User: How can a binder cover a helical surface where greasy side chains lie among charged ones? My target is a pentatricopeptide repeat-containing protein from Adineta ricciae, possibly just one domain.

Target: MAVSFVVPFRLVKSHYYTIMRTIVSSPQLNIELEMRRLNQKKQFTKTLDLFDKHQNHGTLTDRIIVQALKACTQLGSLERGQNIHKKLSSQLKNDIYVQTSLIHFYSKFALFV

Starting minibinder: MNLLLRIFDELKREVRRLPSSSNSSLKKFLLNRLDLARSAFSAASSSSSSSSSSSSSSDEDEDREFDKAFKEIQREDDDDDRRLR

Co-folded model of the target and the binder:
């Protein structure tokens, strides 16, 4: 990976680059698919890093939450999973995928007091 | 650690609100797992028991059971996903 440390100057704030804005506005990548791939490779920390980048400016779906909780379950990270659980909307709390994932997650910690 | 016990009770109420007609076996599975987890947590919190609790490799069995539950849910979604064409 070669590169680059160009000090960027910036942004030519020219409206000439409205076309550039259009190109960058590609549809949201299917983050759930990427998280699932990372979990399948057992790269659970990367799954949570991707989740953290997404949660503040993207839509959190039940499938995204499930992948994040699966990563917390396998990492044994009680704190991260509890934070996710606390932030769930009531709609997501009623979701069967999310409920199954939460129960699996908390079951792992019942024996580690 | 009252928080974890309250979480188990909260999750149990949420599972009980699932529609029985479409998720009956899954609902029973989840309620049973919550009861087992709550009992294990209570026993571990007492901590005066010696190390004679004998649940050997049940962690792997638990993961398999939950994987089956997720696949059952996923199959229903895949059927519902129908033909995206």

Expert: It needs to bury hydrophobic groups without stranding charges. This binder, our first template, brings three helices to the task. All structures and binding effects here are computed, not measured.

User: Would p.Leu4Lys + p.Asp63Phe loosen the binder's grip?

Expert: Yes, the predicted grip loosens greatly, and no reliable pose emerges. In the template, Leu4 rests on target Tyr106, while Asp63 bonds to target His104 and Lys108. Charging a hydrophobic contact or removing those polar bonds could each be responsible.

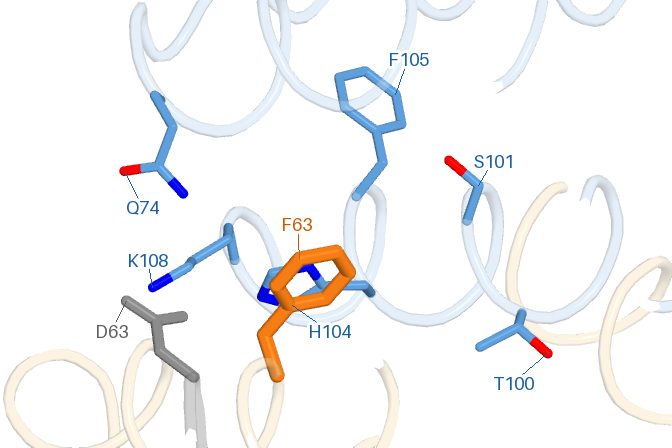
p.Asp63Phe laid onto the earlier pose near target His104 and Lys108, with the old side chain gray, the new one orange and target residues blue. In every panel, a dashed line is a polar contact in that particular model; some don't hold up in repeat predictions, and the text doesn't count them.

User: Keep, cut or indifferent on p.Leu11Ile + p.Val15Trp?

Expert: Cut; predicted binding is far worse, with no dependable pose. Leu11 nestles against target Leu102, Ile103 and Tyr106, and Val15 grazes target Gln99 and Ile103. Isoleucine's earlier branching or tryptophan's bulk may spoil the fit.

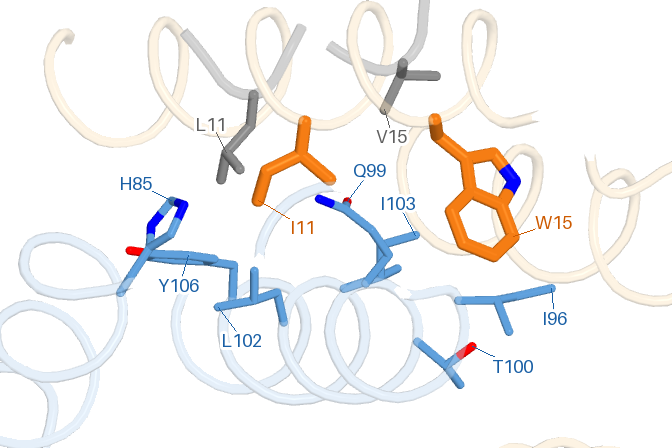
p.Leu11Ile and p.Val15Trp near target Gln99, Leu102, Ile103 and Tyr106.

User: What is the impact of p.Asp59Glu + p.Glu62Val + p.Phe70Glu + p.Asp77Lys?

Expert: Positive, by prediction, so this becomes the template. Phe70 lay against several residues, including target Lys70; Glu70 instead forms a salt bridge with that lysine and a hydrogen bond to target His104. Lys77 bridges target Asp62 and Asp95, while binder Asp78 takes over pairing with target Arg63. Glu59 trades its bridge to target Lys108 for packing on target Leu111 and Phe112, and Val62 leans on that lysine. Better charge matching may help, though no change is isolated.

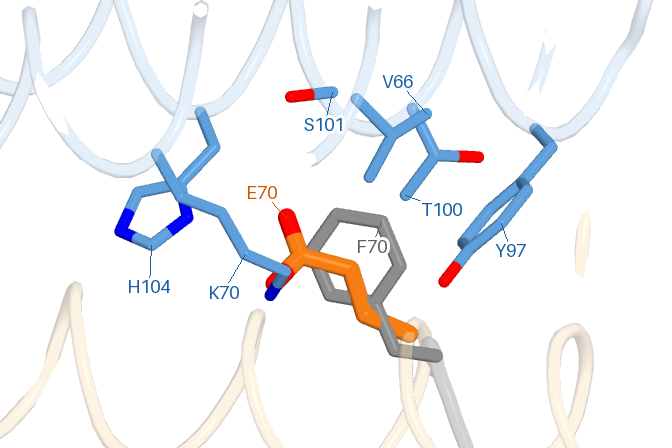
p.Phe70Glu with target Lys70, Tyr97 and His104.

User: Does p.Phe41Val + p.Glu59Gln bind better or worse?

Expert: Neither; it is predicted about level, and the template stays. Val41 retains target Ala110 but loses target Val113. Gln59 keeps its packing and hydrogen-bonds to target Lys108, suggesting that charge is dispensable at this binder position.

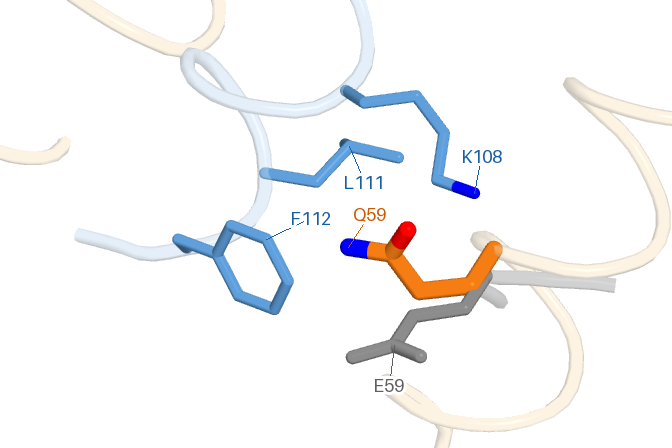
p.Glu59Gln with target Lys108, Leu111 and Phe112.

User: Is p.Leu18Ile + p.Arg33Met tolerated?

Expert: Yes, predicted affinity even improves, and both changes carry forward. Loop residue Ile18 keeps target Ile96 but leaves target Gln99. Met33, like the arginine, only brushes the target, while binder Leu36 gains target Leu111. Removing a charge near hydrophobic surface might help, but the contacts explain little.

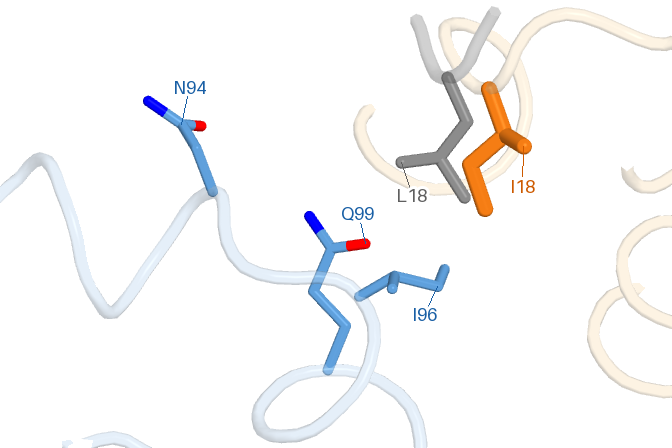
p.Leu18Ile beside target Ile96 and Gln99.

User: Would p.Val15Ile + p.Ser50Ala lose grip?

Expert: No, the modelled grip stays about the same, as does the template. The larger Ile15 settles against target Gln99 and Ile103 without evident benefit. Binder position 50, in a loop, makes no lasting contact either way.

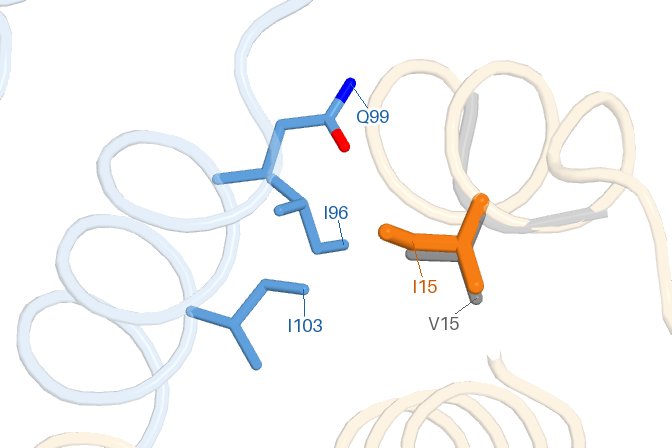
p.Val15Ile beside target Gln99 and Ile103.

User: Your call on p.Glu14Asn + p.Gln74Leu?

Expert: Indifferent; predicted binding is flat, so neither is adopted. Binder position 14 stays peripheral. Leu74 gives up glutamine's hydrogen bond to target Tyr97 but lies against that ring and target Arg63, perhaps an even trade.

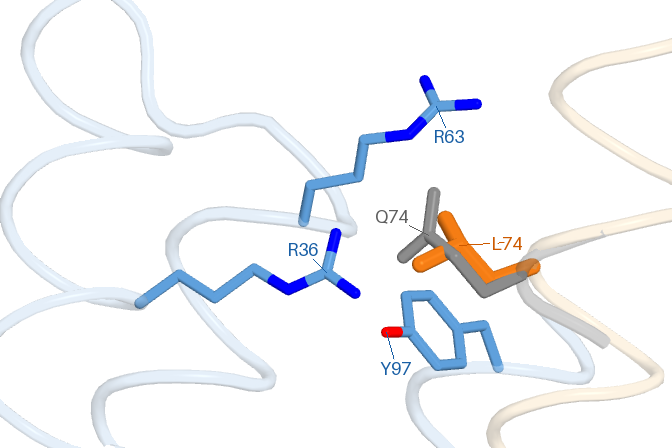
p.Gln74Leu near target Arg63 and Tyr97, with the old binder laid onto the new pose.

User: How does p.Phe8Leu + p.Ala44Lys affect binding?

Expert: Favorably, the prediction says, making this the template. Ala44 had no stable contact, whereas Lys44 hydrogen-bonds to the backbone of target Phe109, Ala110 and Val113. An amine suits the exposed carbonyls at a helix end. Leu8 largely withdraws from target Tyr106 and Ala110, while binder Leu4 and Phe41 gain that alanine. Either change could contribute.

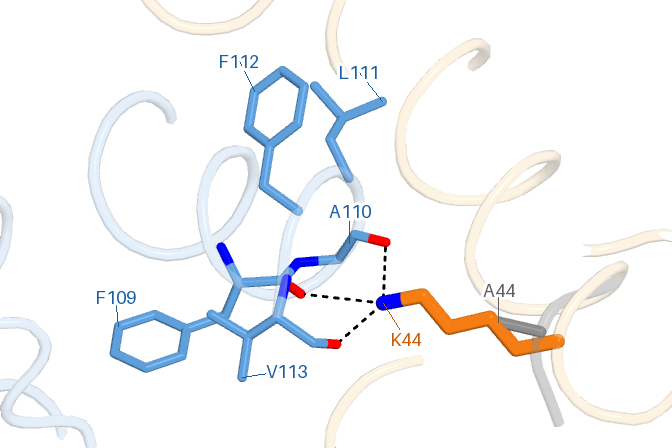
p.Ala44Lys near target Phe109, Ala110 and Val113, with the old binder laid onto the new pose.

User: Better or worse with p.Leu11His + p.Asp78Arg?

Expert: Far worse than the template, as modelled. His11 keeps leucine's partners and adds target His85 and Gln99, but puts a polar ring in a greasy patch. Arg78 loses the salt bridge to target Arg63 and may repel it. Extra contacts need not mean better chemistry.

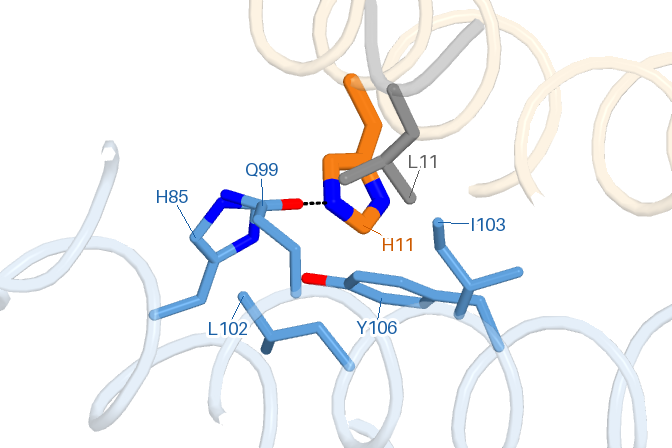
p.Leu11His among target His85, Gln99, Leu102, Ile103 and Tyr106.

User: Is affinity preserved with p.Leu11Ile + p.Phe66Glu?

Expert: No, predicted affinity falls steeply and the pose is uncertain. Phe66 covers target Ile103 and His104, where glutamate could mean burying a charge. Every design replacing Leu11 fares badly, though always alongside another change.

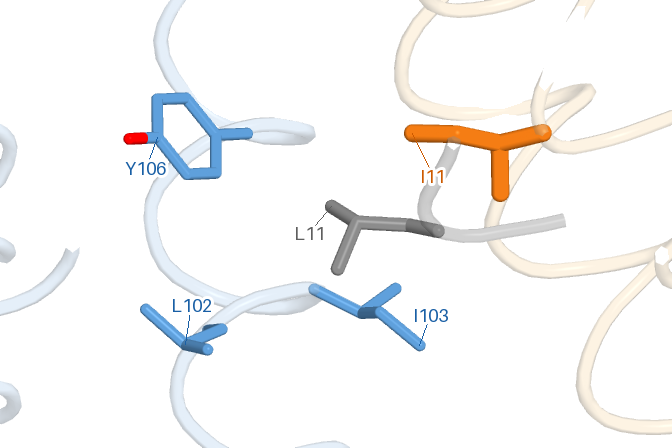
p.Leu11Ile laid onto the earlier pose near target Leu102, Ile103 and Tyr106.

User: Would p.Val15Leu + p.Ala40Phe + p.Asp67Tyr + p.Gln74Asp weaken the grip?

Expert: Yes, it is expected to loosen. Leu15 only skims the target, Phe40 keeps alanine's partner, target Leu111, and Asp74 still bonds to target Tyr97. Tyr67 forfeits the salt bridge to target Lys70, and binder Asp81 loses its bridge to target Arg63, plausibly explaining the decline.

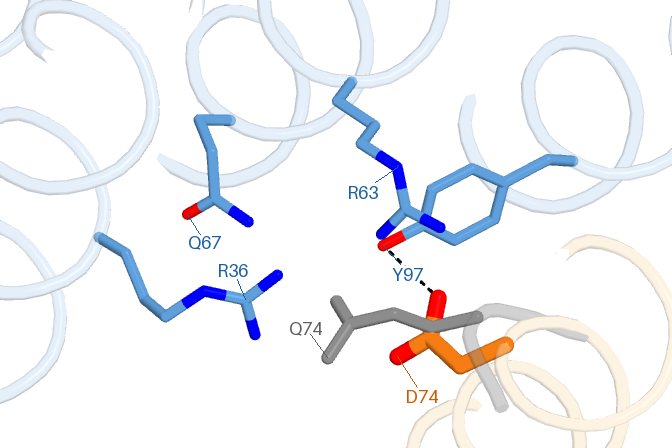
p.Gln74Asp near target Arg63 and Tyr97.

User: Keep or cut p.Glu14Asn + p.Gln74Leu on the current template?

Expert: Indifferent again; computed binding hardly moves, and the template stands. Asn14 grazes target Gln99, and Leu74 again swaps a hydrogen bond for packing on target Arg63 and Tyr97.

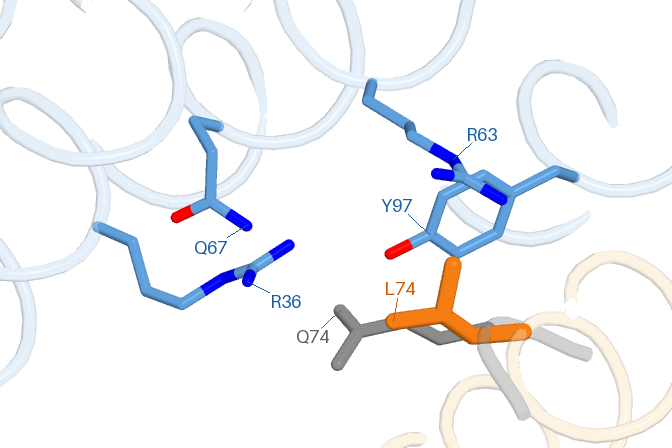
p.Gln74Leu beside target Arg63 and Tyr97.

User: What is the effect of p.Leu4Tyr + p.Leu26Ser + p.Phe41Ile + p.Asp81Gln?

Expert: Strongly negative, in the prediction. Tyr4 shifts from target Tyr106 and Ala110 to Phe109, small polar Ser26 nearly loses target Ile96, and neutral Gln81 drops the bridge to target Arg63. Ile41 retains target Ala110. The losses may add up.

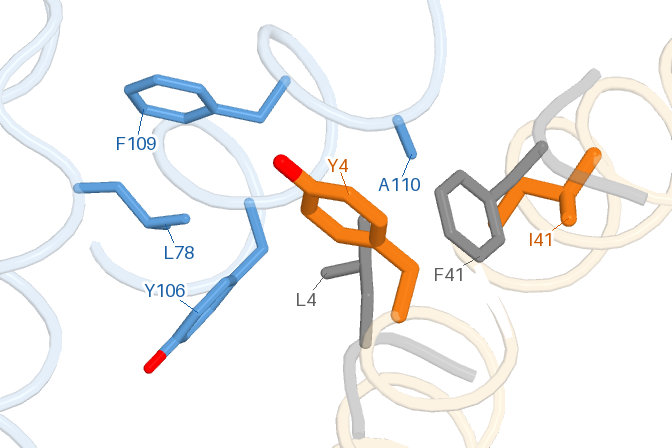
p.Leu4Tyr and p.Phe41Ile near target Tyr106, Phe109 and Ala110.

User: How does p.Leu4Ile + p.Leu34Val + p.Leu36Phe + p.Asp79Thr compare with the template?

Expert: Its predicted binding is worse. Ile4 only brushes target Tyr106 and Ala110, which leucine packed against, so shape may matter. Val34 keeps target Ile103, and Phe36 keeps target Leu111, though binder Ala40 loses it. Position 79 stays out of contact.

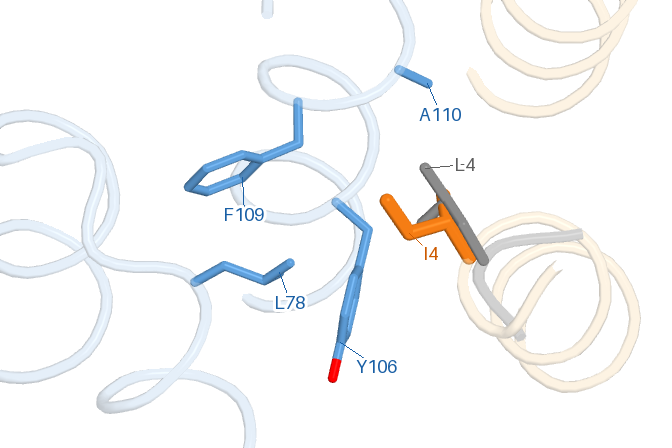
p.Leu4Ile near target Tyr106, Phe109 and Ala110.

User: Is p.Asn23Phe + p.Leu26Val tolerated?

Expert: No, modelled affinity drops. Phe23 newly reaches target Ile96, and the shorter Val26 still touches it. However, binder Glu70 loses its bond to target His104, and binder Lys77 sheds contacts. Similar losses appear with p.Glu14Asn + p.Gln74Leu at no predicted cost, so the cause is unclear.

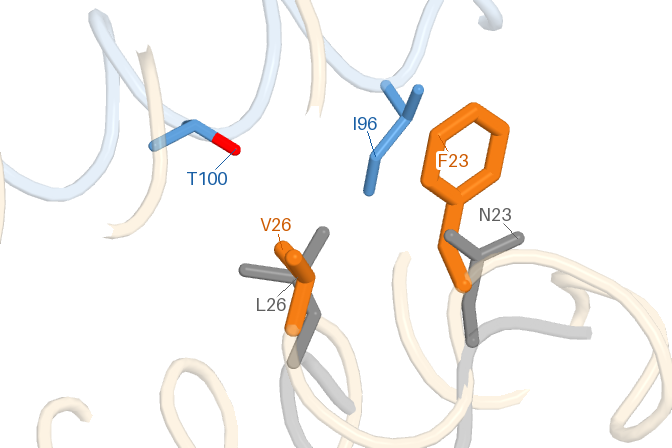
p.Asn23Phe and p.Leu26Val near target Ile96 and Thr100.

User: Would p.Glu14Asp + p.Phe66Val cost any grip?

Expert: Yes, the predicted grip slackens. Asp14 gains a backbone hydrogen bond with target Gln99, but Val66 holds only target His104, losing Ile103. Binder Met33 moves onto both, yet apparently cannot replace the large ring.

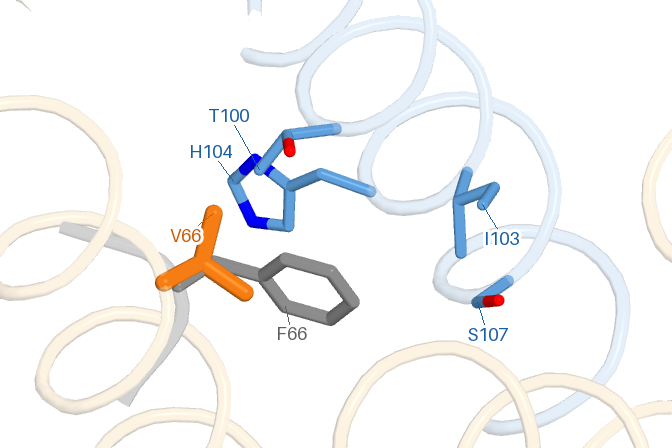
p.Phe66Val near target Ile103 and His104.

User: What is your call on p.Leu30Gln + p.Ser58Trp + p.Phe66Gln + p.Arg83Gln?

Expert: Cut; predicted binding is much worse, without a credible pose. In the template, Leu30 and Phe66 both cover target Ile103, so polar replacements are the likeliest cause. Ser58 merely grazes target Phe112, and Arg83 has no regular partner.

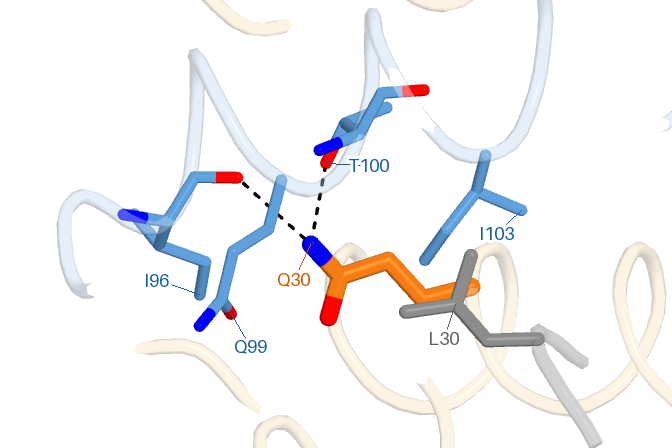
p.Leu30Gln near target Thr100 and Ile103.

User: Which design comes out best?

Expert: The one carrying p.Phe8Leu + p.Leu18Ile + p.Arg33Met + p.Ala44Lys + p.Asp59Glu + p.Glu62Val + p.Phe70Glu + p.Asp77Lys. It is predicted to bind far better than the start, with a confidently modelled interface.

Final sequence: MNLLLRILDELKREVRRIPSSSNSSLKKFLLNMLDLARSAFSAKSSSSSSSSSSSSSSEEDVDREFDKAEKEIQREKDDDDRRLR

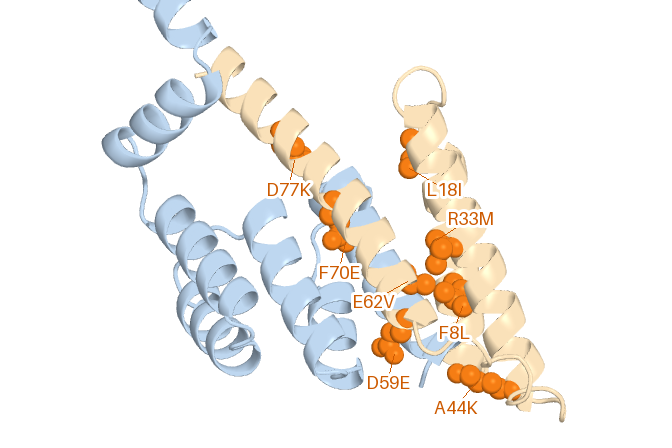
The final complex, with the target pale blue, the binder pale orange and side chains that differ from the start as orange spheres.

User: So what does this target want?

Expert: The predictions favor hydrophobic cover over target Ile96, Leu102, Ile103, Tyr106 and Ala110, supplied chiefly by binder leucines at 4, 11, 26, 30 and 34, Ile18 and the large Phe66.

Around that patch, they favor complementary charges: binder Asp63 for target Lys108, Asp67 and Glu70 for target Lys70, and Asp78 and Asp81 for target Arg63. Binder Lys77 suits target Asp62 and Asp95, and binder Lys44 suits the target's terminal backbone carbonyls. Binder positions 14, 59 and 74 appear more forgiving.

They disfavor polar, smaller or differently branched side chains in the hydrophobic patch, and removing acids that face target Lys70 or Arg63. Because the changes come in groups, each single-position preference remains an inference.